User: What is the target, and where does the binder sit?

Advisor: The target is a RING-type domain-containing protein from the melanogaster group of fruit flies, possibly just one domain of it. The site is mostly helical, with nonpolar side chains bordered by polar ones. All structures and outcomes here are computed predictions, plausible but untested by experiment.

User: The target sequence is: MSSRSNESLSDIKSLVGRMILMQVTEHLFLSAQQLLDSEVSIEERVRRLEVLHSQMKWFNSERTRILDQLQVKIFTQISVEQRMAMDTSRHVYELREGLNGLNLRLNSMQEDINCPICLSPWTSHGTHRVVSLRCGHLFGNNCIRIAIRRSHRCPICRRRALHGDVRRIFSRRLIQ

The starting minibinder, 66 residues long, is: ESEQMKLYKGLMKKMREAAKLVDAKELAEAFAMYEKQLEEVGLDPKIMEYVKREFAEILKEAEEAE

Modelled complex:
Amino acid sequence: MSSRSNESLSDIKSLVGRMILMQVTEHLFLSAQQLLDSEVSIEERVRRLEVLHSQMKWFNSERTRILDQLQVKIFTQISVEQRMAMDTSRHVYELREGLNGLNLRLNSMQEDINCPICLSPWTSHGTHRVVSLRCGHLFGNNCIRIAIRRSHRCPICRRRALHGDVRRIFSRRLIQ
Amino acid sequence: ESEQMKLYKGLMKKMREAAKLVDAKELAEAFAMYEKQLEEVGLDPKIMEYVKREFAEILKEAEEAE
């Protein structure tokens, strides 16, 4: 997901590849220079030795440069990964604490918004909207009307209940 | 096929595998640098031609993979 981290890892991979290429190229060069041709003049042999010396110096310098760059990139990437790991741990902790708090609040609200008859939340509209009886107990509309038809009493306190006693509740706390 | 050519073929095979790790833009720059260094060595013309051909093929493959 982090494009910057992936780019840095890609840079490290490329530097490793360049180091390997440098080593292989050095072997190609040394392989060509291993044999000083006795059929060439002394002057030509001296020139070839001078080129070899210069190129060996160049290869060593390039190897050191690439290794220095690689070391810097690796140490930097380690620091980035450690910081990301620390940040991730902190974010996970904060999310867990937030979710726990929300869950506790939802559990508390569930006791305030559940119909005692069906144990499901009542709604703001429709057949399961929250209503009250004269006794003050709250139910889903359809649930309590069925209960009244069967027994003519509140399911909680058993006081007499009639369909005419049913009143819709408009409290924001109870309907949310 | 000479022993020297066999050696170069082996080295170029290793170079081909390593080149897969390198971004194509950096690879082109590296091959140009390496080619310049190898030209000063005075390789057998057949071997130098082989190496140059391999560099071109490897670079072309890397550019197409991007």
């Amino acid at each position: 997901m982090s494009s910057r981290s992936n780019e840095s890892l890609s840079d490290i991979k490329s530097l490793v590849g360049r180091m390997i290429l440098m080593q292989v190229t050095e072997h190609l060069f040394l392989s060509a220079q291993q044999l000083l041709d006795s059929e060439v003049s002394i002057e030509e042999r001296v020139r070839r030795l001078e080129v070899l010396h210069s190129q060996m110096k160049w290869f060593n310098s390039e190897r050191t440069r690439i290794l220095d760059q690689l070391q810097v990139k690796i140490f930097t990437q380690i620091s980035v990964e450690q910081r990301m790991a620390m940040d991730t741990s902190r974010h996970v902790y904060e999310l867990r604490e937030g979710l726990n708090g929300l869950n506790l609040r939802l559990n508390s609200m569930q006791e305030d918004i559940n119909c005692p008859i069906c144990l499901s939340p009542w709604t703001s509209h429709g057949t399961h909207r929250v209503v009250s009886l004269r006794c003050g107990h709250l139910f889903g509309n359809n649930c309590i009307r069925i209960a009244i038809r069967r027994s003519h009493r509140c399911p909680i306190c058993r006081r007499r209940a009639l369909h005419g006693d049913v009143r819709r509740i408009f409290s924001r706390r109870l309907i949310q | 096929e000479s022993e020297q050519m066999k050696l170069y073929k082996g080295l170029m095979k290793k170079m081909r595998e390593a080149a897969k790790l390198v971004d194509a833009k950096e690879l082109a720059e590296a091959f140009a640098m390496y080619e310049k260094q190898l030209e000063e060595v005075g390789l057998d013309p057949k071997i130098m031609e082989y190496v140059k051909r391999e560099f071109a093929e490897i670079l072309k493959e890397a550019e197409e993979a991007e």

What does the binder change Asp23Pro do?

Advisor: It ranks higher and becomes the parent sequence, the base for further changes. In a binder loop, Asp23 makes a backbone hydrogen bond to target Ser14 but lies near target Asp11. Proline only grazes Ser14, so relief of charge repulsion may outweigh the lost bond.

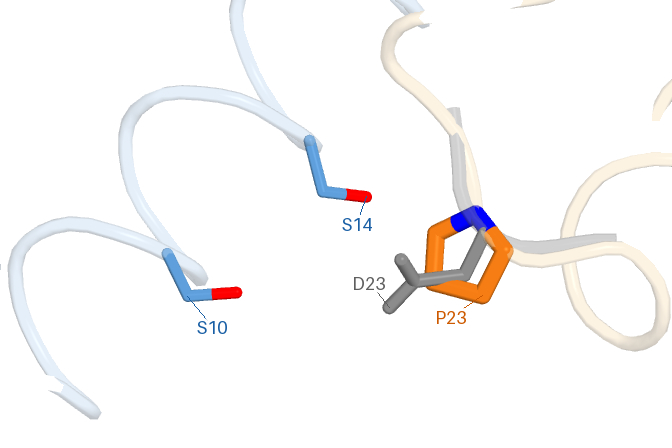
Asp23Pro near target Ser10 and Ser14, with the old side chain gray, the new one orange and target residues blue. Only one of the repeated predictions is pictured each time, with dashes for its possible hydrogen bonds; only those that persist from model to model count as bonds in the text.

User: What about Leu38Gln + Leu43Ile?

Advisor: This candidate scores far below the parent. Leu38, in helix 2, rests against target Thr25, Leu28 and Phe29, and loop residue Leu43 against target Ala32. The changed binder has no reliable placement. A polar amide may suit that greasy patch poorly, but neither change is tested alone.

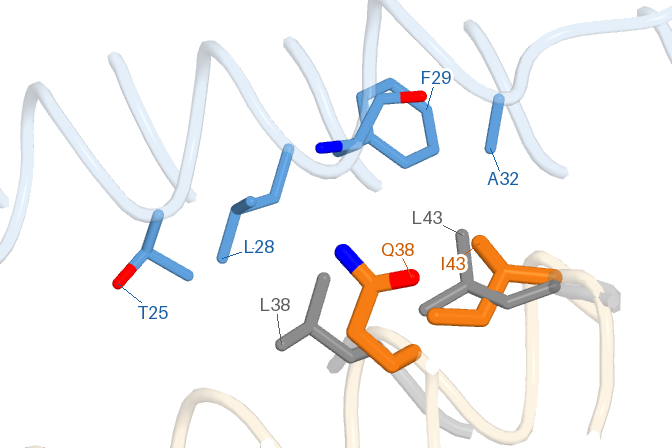
Leu38Gln + Leu43Ile overlaid on the earlier pose, with target Thr25, Leu28, Phe29 and Ala32.

User: And Met33Phe?

Advisor: It is predicted to impair binding greatly. Met33, in helix 2, lies against target Trp58, and with phenylalanine no convincing complex forms. A rigid ring perhaps cannot fit where flexible methionine does.

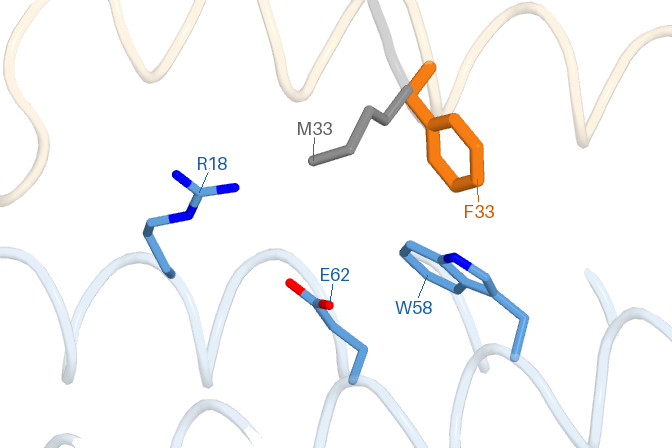
Met33Phe with target Arg18, Trp58 and Glu62.

User: Met15Leu + Met33Phe?

Advisor: The pair ranks far lower. Met15, in helix 1, contacts target Leu21 and Val24, and Met33 contacts target Trp58, but the candidate's placement is uncertain. Since Met33Phe is damaging alone, this says little about leucine.

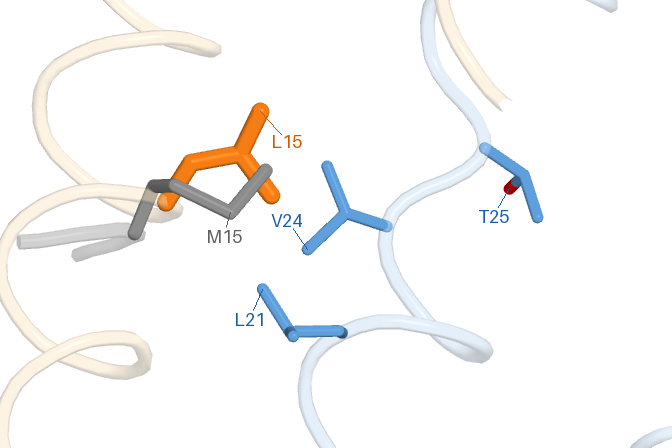
Met15Leu with target Leu21, Val24 and Thr25.

User: How does Leu11Tyr + Ile47Phe fare?

Advisor: It is predicted to improve binding, and both changes carry forward. Tyr11, in helix 1, keeps leucine's contacts with target Val24, His27 and Leu28, while binder Tyr8 loses touch with target Ser31. Position 47, in helix 3, has no lasting target contact either way. The rings might improve surface coverage or the binder's own packing, but neither can be credited separately.

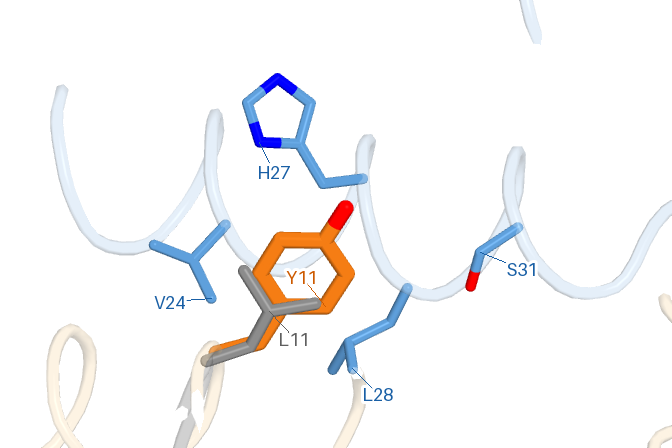
Leu11Tyr with target Val24, His27, Leu28 and Ser31.

User: Tyr34Phe?

Advisor: It scores below the parent. Either ring, in helix 2, sits against target Leu21, Met22, Thr25 and Trp58. Elsewhere, binder Leu43 gains target Ala32 and binder Val41 loses target Gln55. The hydroxyl seems useful, though the contacts do not show why.

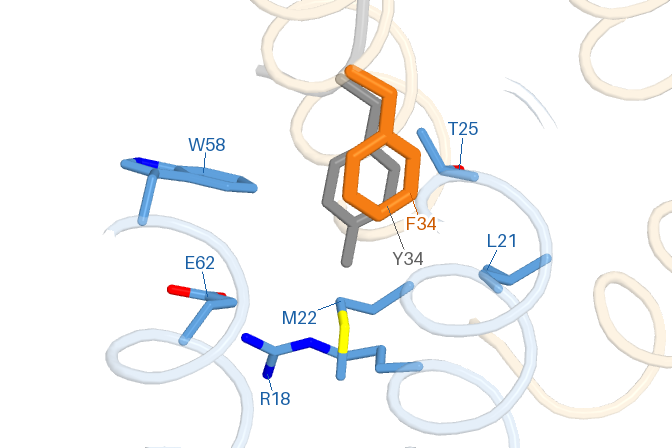
Tyr34Phe with target Leu21, Met22, Thr25 and Trp58.

User: What happens with Ala18Leu?

Advisor: It ranks much lower. Ala18, in helix 1, nestles against target Ile20 and Leu21, and leucine leaves the binder without a dependable pose. The helices probably approach too closely here for a bulky side chain.

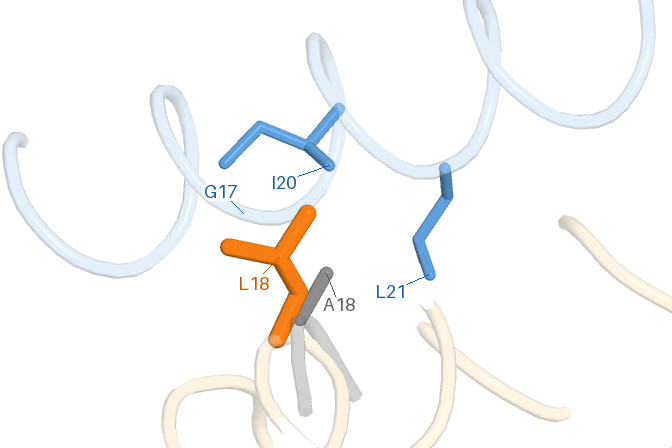
Ala18Leu overlaid on the earlier pose, with target Gly17, Ile20 and Leu21.

User: And Gln37Trp?

Advisor: This is predicted to impair binding. Gln37, in helix 2, leans on target Trp58. Tryptophan also reaches target Phe29, Gln55 and Phe59, with a backbone hydrogen bond to Gln55. However, binder Tyr34 loses target Met22 and Trp58, and binder Leu38 loses target Thr25, suggesting that the large ring gains contacts at its neighbors' expense.

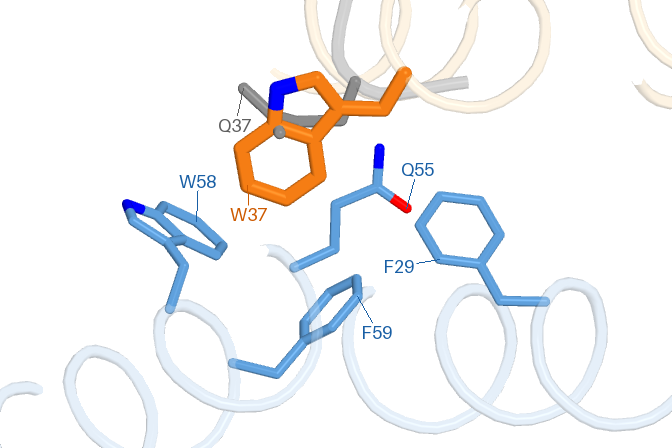
Gln37Trp with target Phe29, Gln55, Trp58 and Phe59.

User: Leu7Lys?

Advisor: It ranks about level, so the parent sequence stays. Leu7, in helix 1, only brushes target Ser31, and lysine makes no consistent contact, as befits a peripheral position.

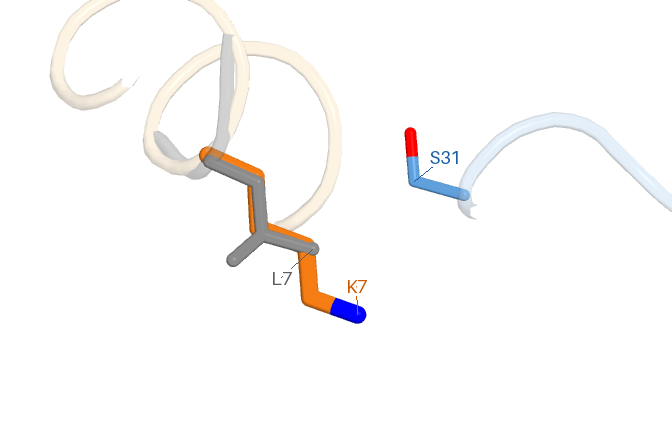
Leu7Lys with target Ser31.

User: What about Gln4Lys + Gln37Glu?

Advisor: The candidate scores far below the parent. Gln4, in helix 1, hydrogen-bonds to the backbone and side chain of target Ser31, while Gln37 meets target Trp58. With both neutral amides replaced by charged groups, no trustworthy pose emerges. Either change could be responsible.

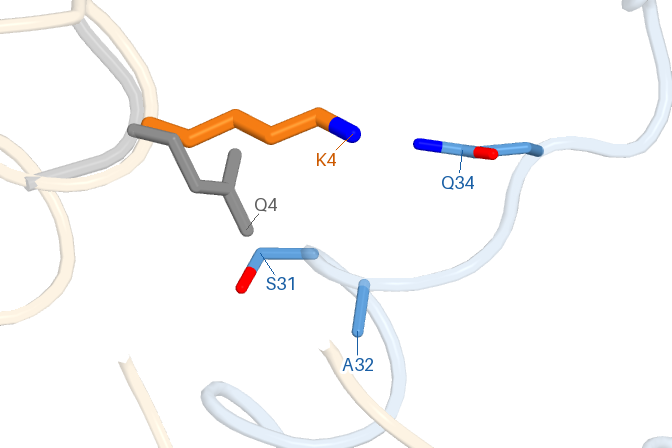
Gln4Lys overlaid on the earlier pose, with target Ser31, Ala32 and Gln34.

User: Tyr34Glu?

Advisor: It is predicted to impair binding severely. The ring spanning target Leu21, Met22, Thr25 and Trp58 gives way to a carboxylate, and the binder cannot be placed reliably. Burying a charge in this largely nonpolar patch is probably costly.

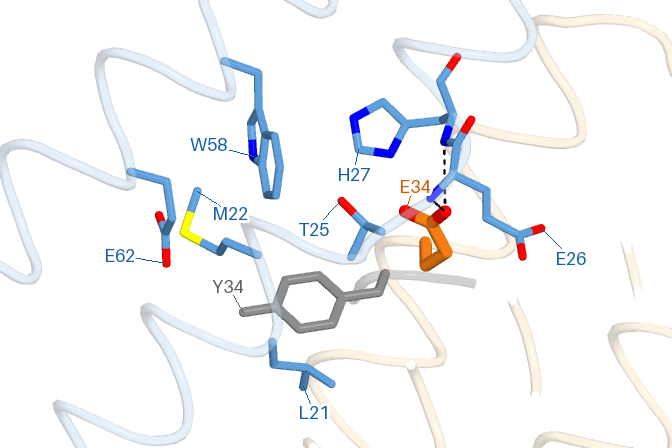
Tyr34Glu with target Leu21, Met22, Thr25 and Trp58.

User: How about Tyr8Met + Gln37Trp?

Advisor: Together they rank far lower. Met8, in helix 1, still touches target Leu28 but lacks tyrosine's hydrogen bond to its backbone. Trp37 again reaches target Phe29 and Phe59 while binder Tyr34 and Leu38 lose contacts. The drop exceeds that of Gln37Trp alone, suggesting that the Tyr8 bond matters.

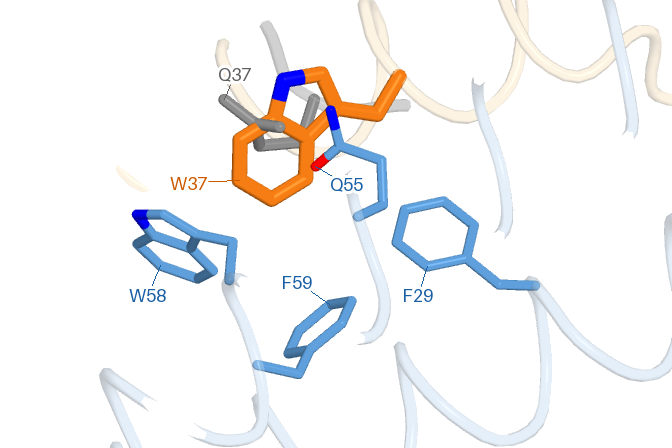
Gln37Trp with target Phe29, Gln55, Trp58 and Phe59.

User: Met15Trp?

Advisor: It scores far below the parent. Tryptophan keeps methionine's contacts with target Leu21 and Val24, adds Thr25 and Leu28, and hydrogen-bonds to Thr25. Yet binder Tyr8 loses its bond to the target backbone, and binder Leu38 loses target Thr25. The extra bulk may crowd out these interactions.

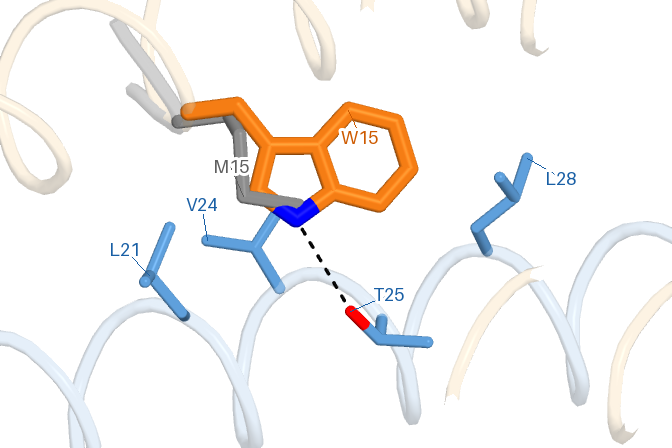
Met15Trp with target Leu21, Val24, Thr25 and Leu28.

User: What does Gln37Leu do?

Advisor: It ranks much lower. Leucine gives up glutamine's contact with target Trp58 and finds no stable substitute. The binder shifts, losing the Tyr8 hydrogen bond and the contacts of Leu38 with target Thr25 and Val41 with target Gln55. Hydrophobicity alone apparently cannot replace glutamine's shape and polarity.

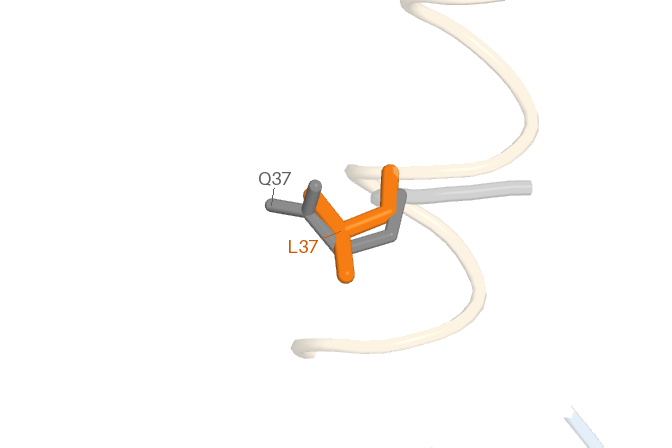
Gln37Leu with the old binder overlaid on the new pose and no target residue near enough to draw.

User: And Leu21Gln?

Advisor: It is predicted to impair binding sharply. The binder's Leu21, in helix 1, lies over target Lys13 and Gly17, and glutamine yields no credible pose. Leucine plausibly covers the flat spot at glycine and the hydrocarbon part of lysine better than a polar group can.

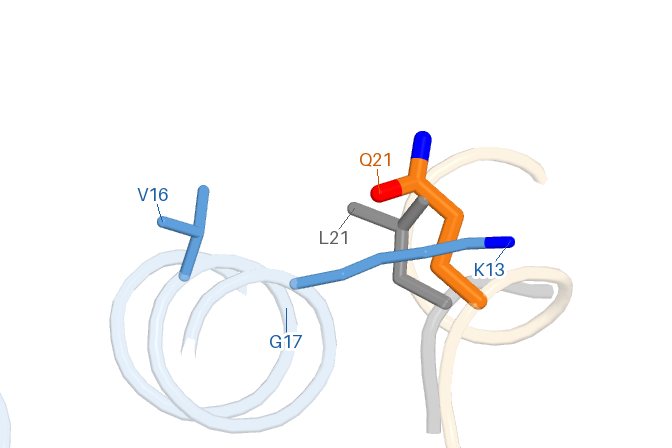
Leu21Gln overlaid on the earlier pose, with target Lys13, Val16 and Gly17.

User: Val41Gly?

Advisor: This candidate scores above the parent and replaces it. Val41, in helix 2, presses on target Phe29 and Gln55, whereas glycine only skims those residues and target Gln33 and Val51. The contacts do not explain the gain, though less bulk or a freer backbone might help the helix settle.

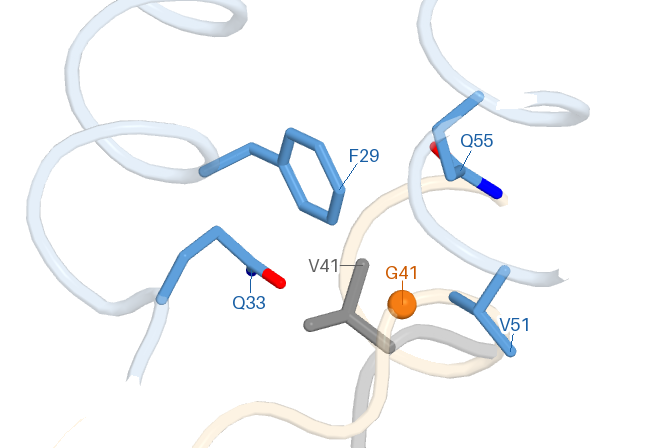
Val41Gly with target Phe29, Gln33, Val51 and Gln55.

User: What about Tyr11Glu + Met15Ile?

Advisor: It ranks far lower. These helix 1 residues together cover target Leu21, Val24, His27 and Leu28, and their replacements give no clear binding mode. The new charge, isoleucine's branching or both could be at fault.

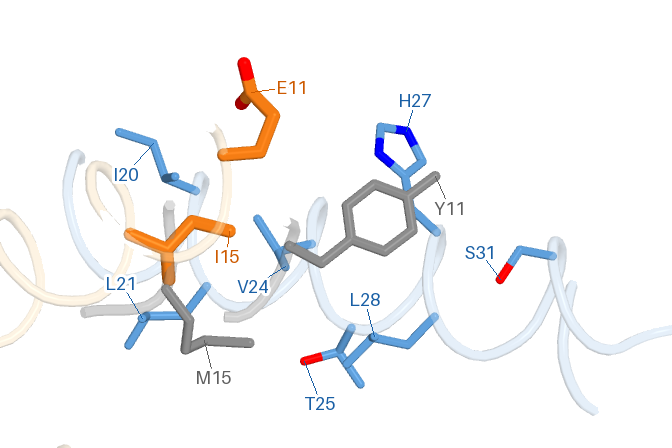
Tyr11Glu + Met15Ile overlaid on the earlier pose, with target Leu21, Val24, His27 and Leu28.

User: Tyr8Met + Leu21Lys?

Advisor: The pair scores far below the parent. It removes the hydroxyl that bonds to target Leu28 and brings a positive charge near target Lys13, leaving the pose unresolved. Both changes may hurt, but their shares are unknown.

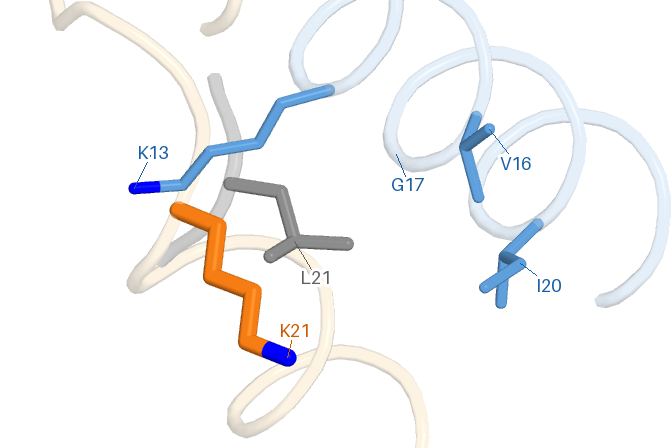
Leu21Lys overlaid on the earlier pose, with target Lys13, Val16, Gly17 and Ile20.

User: Which design ranks highest overall?

Advisor: The one carrying Leu11Tyr + Asp23Pro + Val41Gly + Ile47Phe, which ranks far above the start and has a confidently predicted interface. Its sequence is: ESEQMKLYKGYMKKMREAAKLVPAKELAEAFAMYEKQLEEGGLDPKFMEYVKREFAEILKEAEEAE

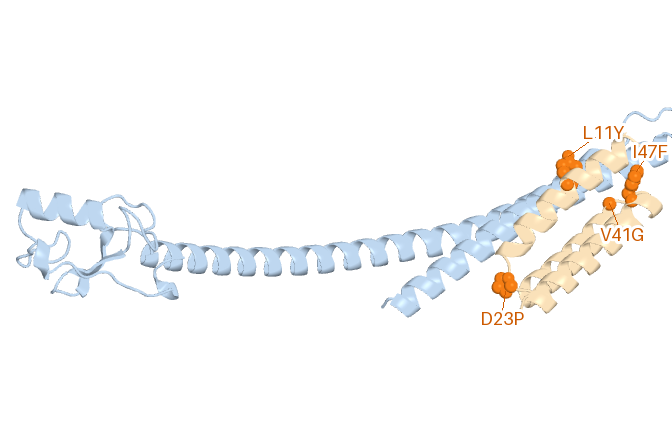
The final complex, with the target pale blue, the binder pale orange and side chains that differ from the start as orange spheres.

User: What does this target want from a binder?

Advisor: The predictions favor a closely fitted, mostly nonpolar face. On binder helix 1, that means tyrosine or leucine at 11, flexible Met15, small Ala18 and nonpolar Leu21, running along the target from Leu28 to Lys13. On helix 2, Met33 and aromatic Tyr34 meet target Trp58, while Leu38 covers target Thr25, Leu28 and Phe29.

Polar groups border this face in the best design. Binder Gln4 bonds to target Ser31, Tyr8 to the backbone of target Leu28, Glu26 to target Ser14, and Gln37 to target Gln55. Proline is favored over aspartate at binder position 23, and glycine over valine at 41.

The predictions disfavor extra bulk at binder positions 15, 18, 33 and 37, a polar residue at 21, and replacing Tyr34 or Gln37 even with a residue of similar size. They also warn against adding contacts at the cost of those that neighboring residues already make.